# Modifying an antibody Fv against Acel_0486

The target is the UPF0235 protein Acel_0486 from *Acidothermus cellulolyticus*.

Target sequence: MRLVIHVRPGSSRATVGGSHNGALIVAVREPAEHGRATDAALAAVAQAFGVPKSQVRLVSGATSRRKIIDVIDGDPVRLAELLAR

Starting Fv, with heavy (HC) and light (LC) chains each numbered sequentially: VH: EVQLQESGPSLVKPSQTLSLTCSVTGDDDSDDYWSWIRKFPGNKLEYMGYIESDGGTVYHPSLKSRISITRDTSKNQHYLQLSSVTTEDTATYYCANDFLDYWGEGTLVTVSA VL: DIVLTQSPATLSVTPGDSVSLSCRASQSVEANLHWYQQKSHESPRLLIKYAKVRESGIPSRFSGSGSGTDFTLSINSVETEDFGMYFCQQNKQEPYTFGGGTKLEIK

Backbone model:
Amino acid sequence: MRLVIHVRPGSSRATVGGSHNGALIVAVREPAEHGRATDAALAAVAQAFGVPKSQVRLVSGATSRRKIIDVIDGDPVRLAELLAR
Amino acid sequence: EVQLQESGPSLVKPSQTLSLTCSVTGDDDSDDYWSWIRKFPGNKLEYMGYIESDGGTVYHPSLKSRISITRDTSKNQHYLQLSSVTTEDTATYYCANDFLDYWGEGTLVTVSA
Amino acid sequence: DIVLTQSPATLSVTPGDSVSLSCRASQSVEANLHWYQQKSHESPRLLIKYAKVRESGIPSRFSGSGSGTDFTLSINSVETEDFGMYFCQQNKQEPYTFGGGTKLEIK
């Protein structure tokens, strides 16, 4: 399942939930440098969907806070719950 | 709220380059992806491509030799160029964001001699 | 390319009727199937995302179902403002594609 996330690097808490311009908000503690926030965001999404880390892949937006990702076997019902937070 | 508006000429001659501008307002820091879509006579929609925040592009394979999508983040604008147009490129052109939840008003471009 | 086939092409109804619009994909798009409404002289409006998730501000009479290749948009008790074109769209795989549309018109 492809979806758009909005990554908030350097947050005091790691969270997945809420929406920003249609994108799922993914807050991570890691700073926006050398893909650290991106790697943390993919891991956080995997945990939020209950899928292995290897099933969450970056499609585009390596240097952007707004990223297109693929969540293999991602549940759209779970996504709806996360977006509504 | 994000708002998009297309602008450019409404009439283009065959073999020329179609050039359109999308102006984005209400977005205070755009990491967004920007898309171009066109609607042909007869209600057929075609997704033309998108541009990433870093300038990377993805194009419909049938258009790849003729299409260019570019952006100017300082002006909050992105641009469509379609070269070597024919009457088959007559359509209403829309700009939109990446997941197509925000659309411009659309602009009709007619290609005729 | 993933072909999306919408049926019926035209659906004539009286306000208050309940209707279902079909979208069938030529191969699985998982849940990456989205529904749009387009009224005359307007831009498309996102109704349903990820097959089932109603967009903010969309009335509860709109609902979506399906996954994989077979998808349905349901409108419970059609209102006069609902008449227009309805398109499905997939973003599972480039090139992203639209269905041919269903026209919902007054009987």

Binding was never measured; all structures and effects described here are computed predictions.

## Step 1

LC K52L and V53I alter CDR-L2, where K52 has no steady contact and V53 rests on target A80. Their predicted effect is to strengthen binding, and this design becomes the parent sequence. L52 now meets target P76, and I53 reaches L79 as well as A80. Both probably help cover this nonpolar helix surface.

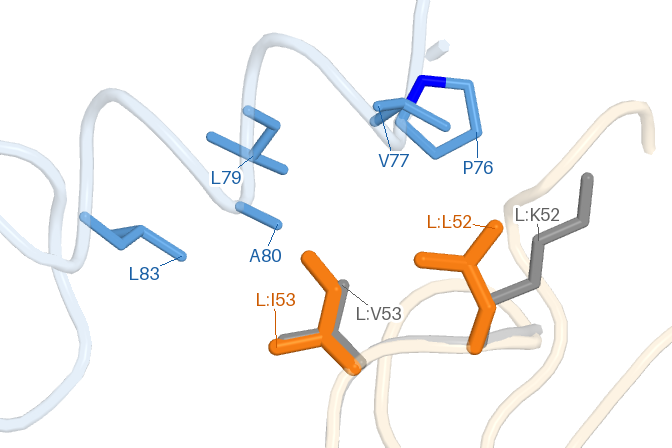
LC K52L and V53I beside target P76, L79 and A80, with old side chains gray, new ones orange and target residues blue. In every panel, a dashed line is a polar contact in that particular model; a bond that most other predictions lack is treated as absent in the text.

## Step 2

HC Y33F removes a CDR-H1 hydroxyl that hydrogen-bonds around target S60, G61 and R66, while HC D101E lengthens a CDR-H3 residue grazing N21 and G22. The binder should hold the target more avidly than its parent, and both changes are kept. F33 lies against target S60, G61, R66 and I68, whereas E101 remains peripheral. The ring may matter more than the hydroxyl, which is costly to strip of water.

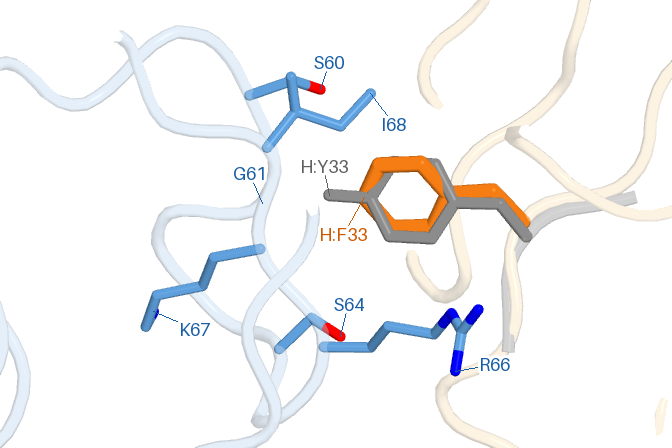
HC Y33F with target S60, G61, R66 and I68.

## Step 3

HC F33R replaces that ring, and HC D98A removes a CDR-H3 carboxylate that contacts target V4 and pairs with R66. The model marks this variant as a poorer binder, so the parent sequence stands. R33 still touches target I68 but brings positive charge near R2, and A98 forms no salt bridge. Either effect could be responsible.

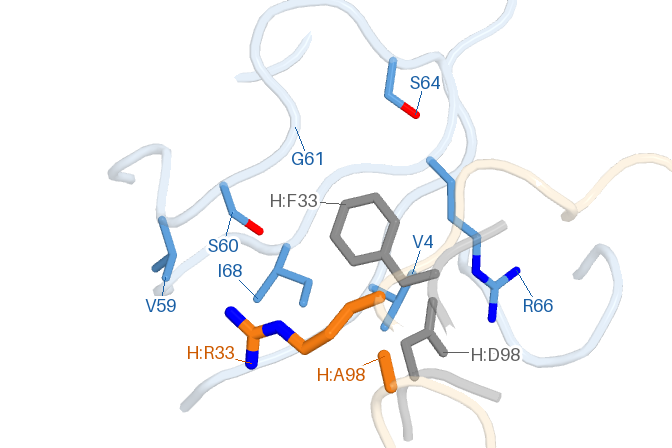
HC F33R and D98A with target V4, S60, R66 and I68.

## Step 4

HC E52L replaces a CDR-H2 residue hydrogen-bonded to target S60 and G61. LC Y50W enlarges a CDR-L2 ring lying against target M1, L3 and L79. Together they are predicted to weaken binding greatly and are dropped. W50 keeps those neighbors and adds a hydrogen bond to the target R2 backbone, but L52 only brushes S60. The lost HC hydrogen bonds are a plausible cause, though the larger ring may also fit badly.

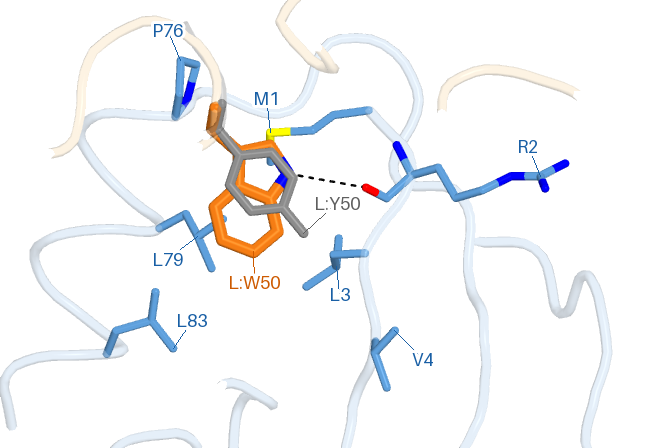
LC Y50W with target M1, R2, L3 and L79.

## Step 5

HC D32Y removes a CDR-H1 salt bridge to target R66, and LC Y96V a CDR-L3 hydrogen bond to target R2. This binder is expected to bind less avidly than the parent sequence, which is retained. Y32 touches target R66 and hydrogen-bonds to N21, while V96 has no steady contact. Weaker polar pairing with the arginines probably outweighs the new bond.

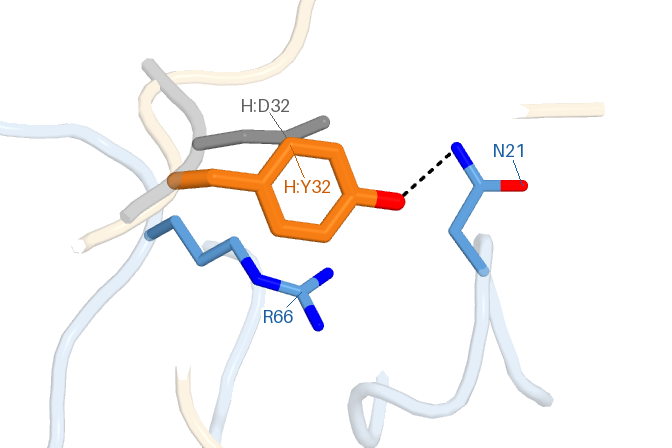
HC D32Y with target N21 and R66.

## Step 6

LC E30K reverses a CDR-L1 charge that sits near target D70 and hydrogen-bonds to the M1 backbone. LC Y96K replaces the tyrosine bonded to target R2. The prediction is poorer binding, and neither change is kept. K30 gains a salt bridge to target D73, but the M1 bond goes and K96 finds no partner. Better charge matching apparently fails to cover these losses.

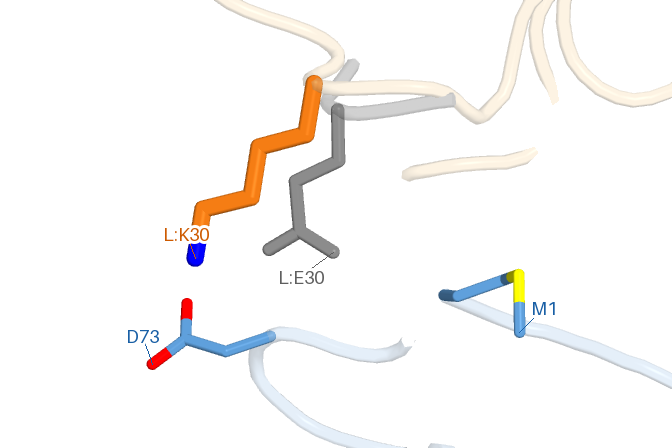
LC E30K with target M1 and D73.

## Step 7

HC D98E lengthens the acid paired with target R66, and LC Y96D puts an acid in place of the tyrosine bonded to target R2. The computed effect is weaker binding, so the parent sequence stays. Neither new residue makes steady contact. A complementary charge seems useful only if side-chain length places it correctly.

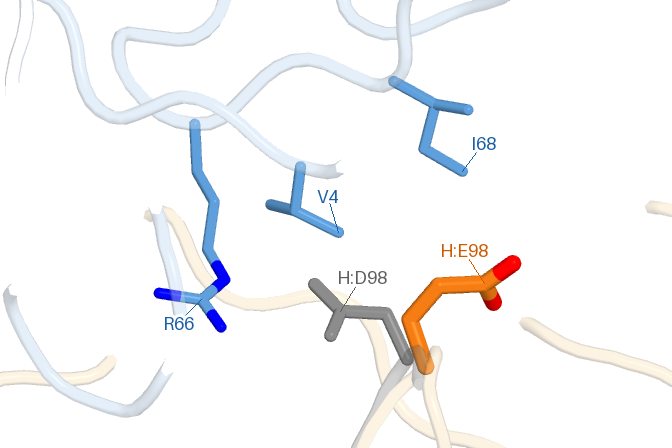
HC D98E with target V4, R66 and I68.

## Step 8

HC D98Y exchanges the partner of target R66 for a ring. LC N32Q extends a CDR-L1 amide that touches target M1 and bonds to the R2 backbone. The binder should bind far less avidly than its parent and is set aside. Q32 preserves the old contacts, while Y98 lies against target V4 and I68. Suspicion therefore falls on the missing salt bridge.

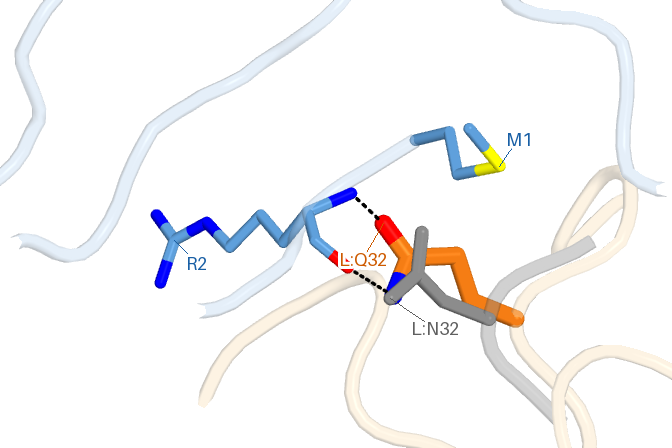
LC N32Q with target M1 and R2.

## Step 9

HC E101P replaces a residue skimming target N21, G22 and R66, and LC Y50L replaces the ring against target M1, L3 and L79. The model rates binding as much worse, and both are discarded. L50 reaches only M1, P101 has no steady contact, and the Fv settles differently. Leucine is probably too short to span the patch, and proline may also distort CDR-H3.

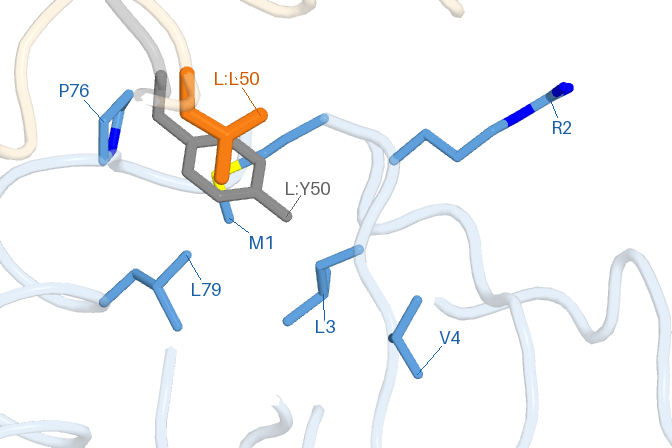
LC Y50L with target M1, L3 and L79.

## Step 10

HC D98W puts a bulky ring in place of the acid paired with target R66. LC K49F alters a framework residue that grazes target L83. The predicted result is a large weakening, leaving the parent sequence in place. W98 meets target V4 and I68, and F49 meets L83, but the salt bridge goes and HC F99 loses contact with target R2, L3 and V4. Tryptophan may crowd its neighbor away.

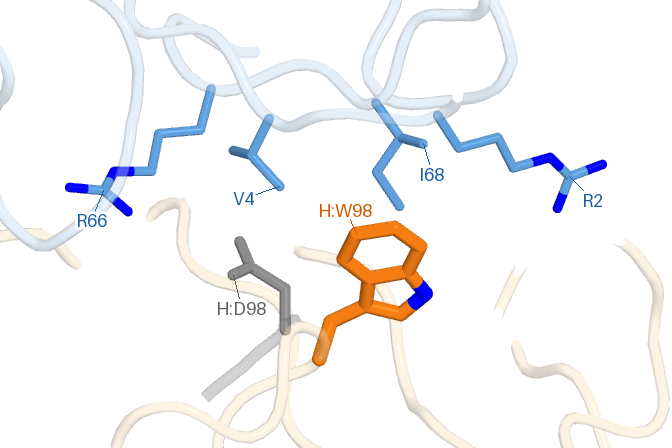
HC D98W with target V4, R66 and I68.

## Step 11

HC S53H replaces a CDR-H2 serine hydrogen-bonded to target S64, and HC F99M a CDR-H3 ring touching target R2, L3, V4 and I68. This binder should bind about as avidly as the parent sequence, which is kept. H53 only brushes S64, and M99 retains just V4. The contacts do not explain the even result, but neither original side chain appears essential.

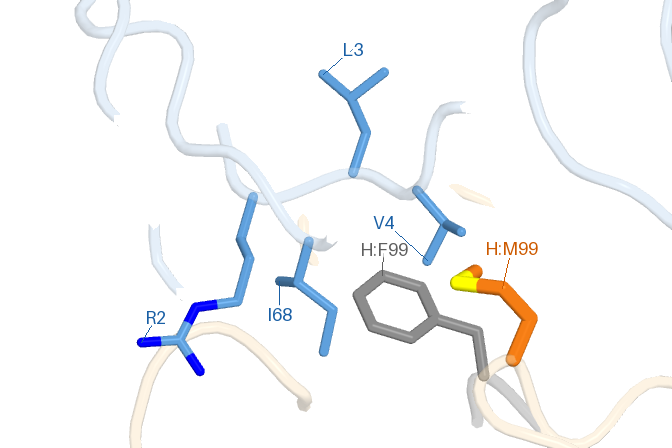
HC F99M with target R2, L3, V4 and I68.

## Step 12

HC D98R reverses the charge facing target R66, and LC Y50V shrinks the residue covering target M1, L3 and L79. The prediction is far poorer binding, and neither is carried forward. R98 approaches the like-charged target R2, V50 touches only M1, and the Fv moves on the target. Repulsion, the broken salt bridge and lost nonpolar contact probably all contribute.

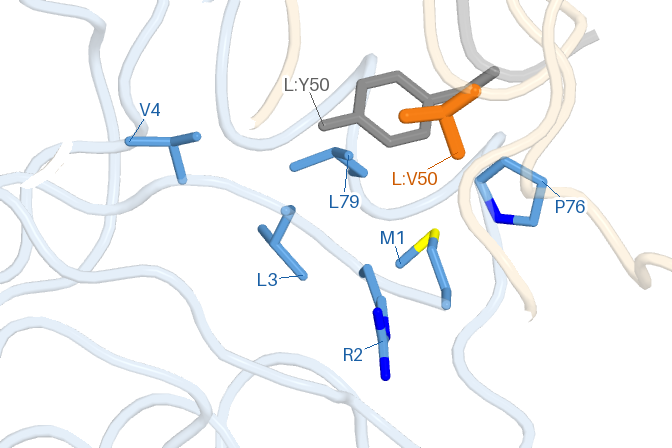
LC Y50V with target M1, L3 and L79.

## Step 13

HC D32E lengthens an acid paired with target R66, while HC F99V shrinks the ring touching target R2, L3, V4 and I68. They are predicted to strengthen binding and enter the parent sequence. E32 keeps the salt bridge and also hydrogen-bonds to target N21, a combination tyrosine could not offer. V99 sits against target V4 and G22, and HC N97 and E101 gain bonds to the target backbone at N21 and G22, respectively. The smaller valine may let CDR-H3 approach this loop, though neither change is tested alone.

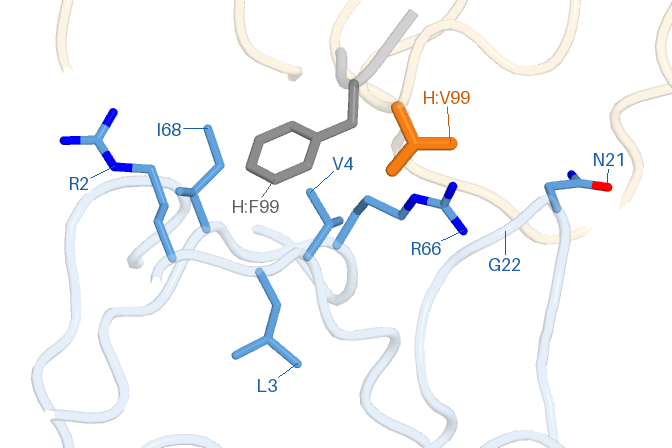
HC F99V with target V4, N21 and G22.

## Step 14

HC D31H alters a CDR-H1 residue that pairs with target R65 and bonds through its backbone to S64. LC K92W replaces a CDR-L3 lysine grazing target R2 and D70. The binder should bind far less avidly than its parent and is rejected. It docks in another arrangement, with W92 against target R2, L3 and V4 and H31 out of steady contact. Losing the R65 anchor or accommodating the large ring could drive this move.

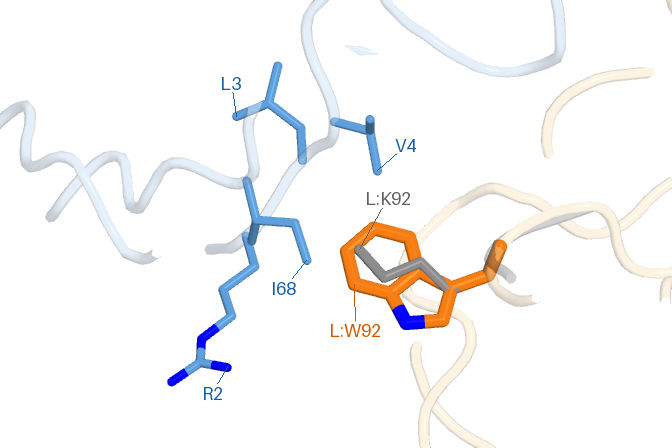
LC K92W with target R2, L3 and V4, the old binder superimposed on the new pose.

## Step 15

HC D27N and S30T alter CDR-H1 residues that both brush target N21, with S30 also near H6 and H20. The model finds binding essentially unchanged, and the parent sequence is retained. N27 hydrogen-bonds to target N21 and T30 grazes R65, while HC D98 loses some packing against target R66. These small gains and losses may cancel.

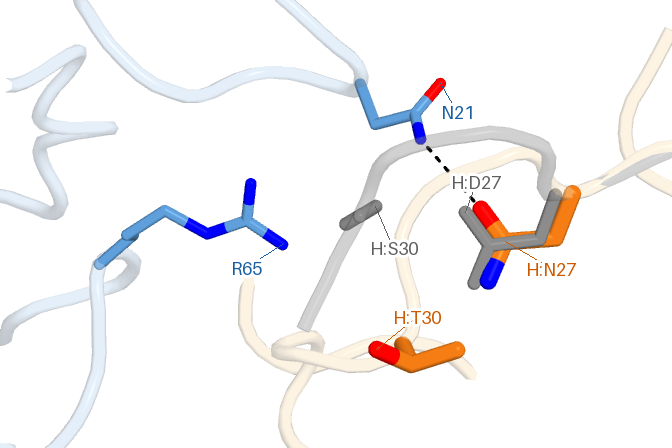
HC D27N and S30T with target N21 and R65, the old binder superimposed on the new pose.

## What the predictions favor

The best design comes from step 13 and carries HC D32E, Y33F, F99V and D101E with LC K52L and V53I. Its interface is modelled with confidence, and it is predicted to bind far better than the starting Fv.

Final sequence: VH: EVQLQESGPSLVKPSQTLSLTCSVTGDDDSDEFWSWIRKFPGNKLEYMGYIESDGGTVYHPSLKSRISITRDTSKNQHYLQLSSVTTEDTATYYCANDVLEYWGEGTLVTVSA VL: DIVLTQSPATLSVTPGDSVSLSCRASQSVEANLHWYQQKSHESPRLLIKYALIRESGIPSRFSGSGSGTDFTLSINSVETEDFGMYFCQQNKQEPYTFGGGTKLEIK

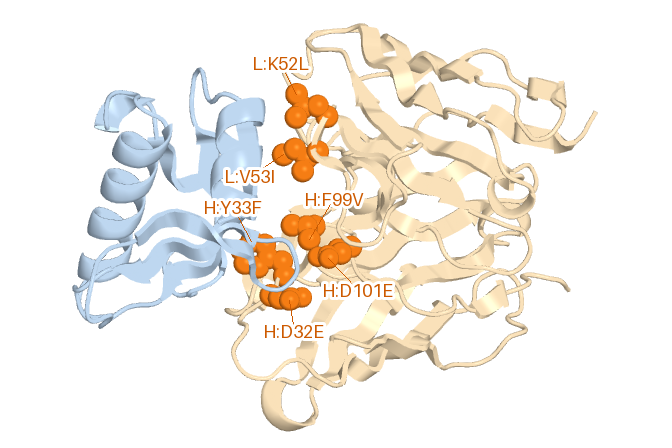
The final complex, with the target pale blue, the binder pale orange and side chains that differ from the start as orange spheres.

Because changes come in pairs, preferences at single positions are inferences. The predictions favor well-placed acids facing the target's arginines: HC D31 for R65, HC E32 and D98 for R66, and LC E94, supported by the hydrogen bond from LC Y96, for R2. Length matters, since glutamate reaches its partner from HC 32 but fails to from HC 98.

Nonpolar surfaces call for side chains of matching size: LC Y50 across target M1, L3 and L79, LC L52 and I53 along the helix at P76, L79 and A80, HC F33 over I68, and the compact HC V99 beside V4. Hydrogen bonds to target N21, G22 and S60 complete the interface.

The predictions argue against replacing HC D98, LC Y50 or LC Y96, bringing positive charge near target R2, or trading a salt bridge for bulk.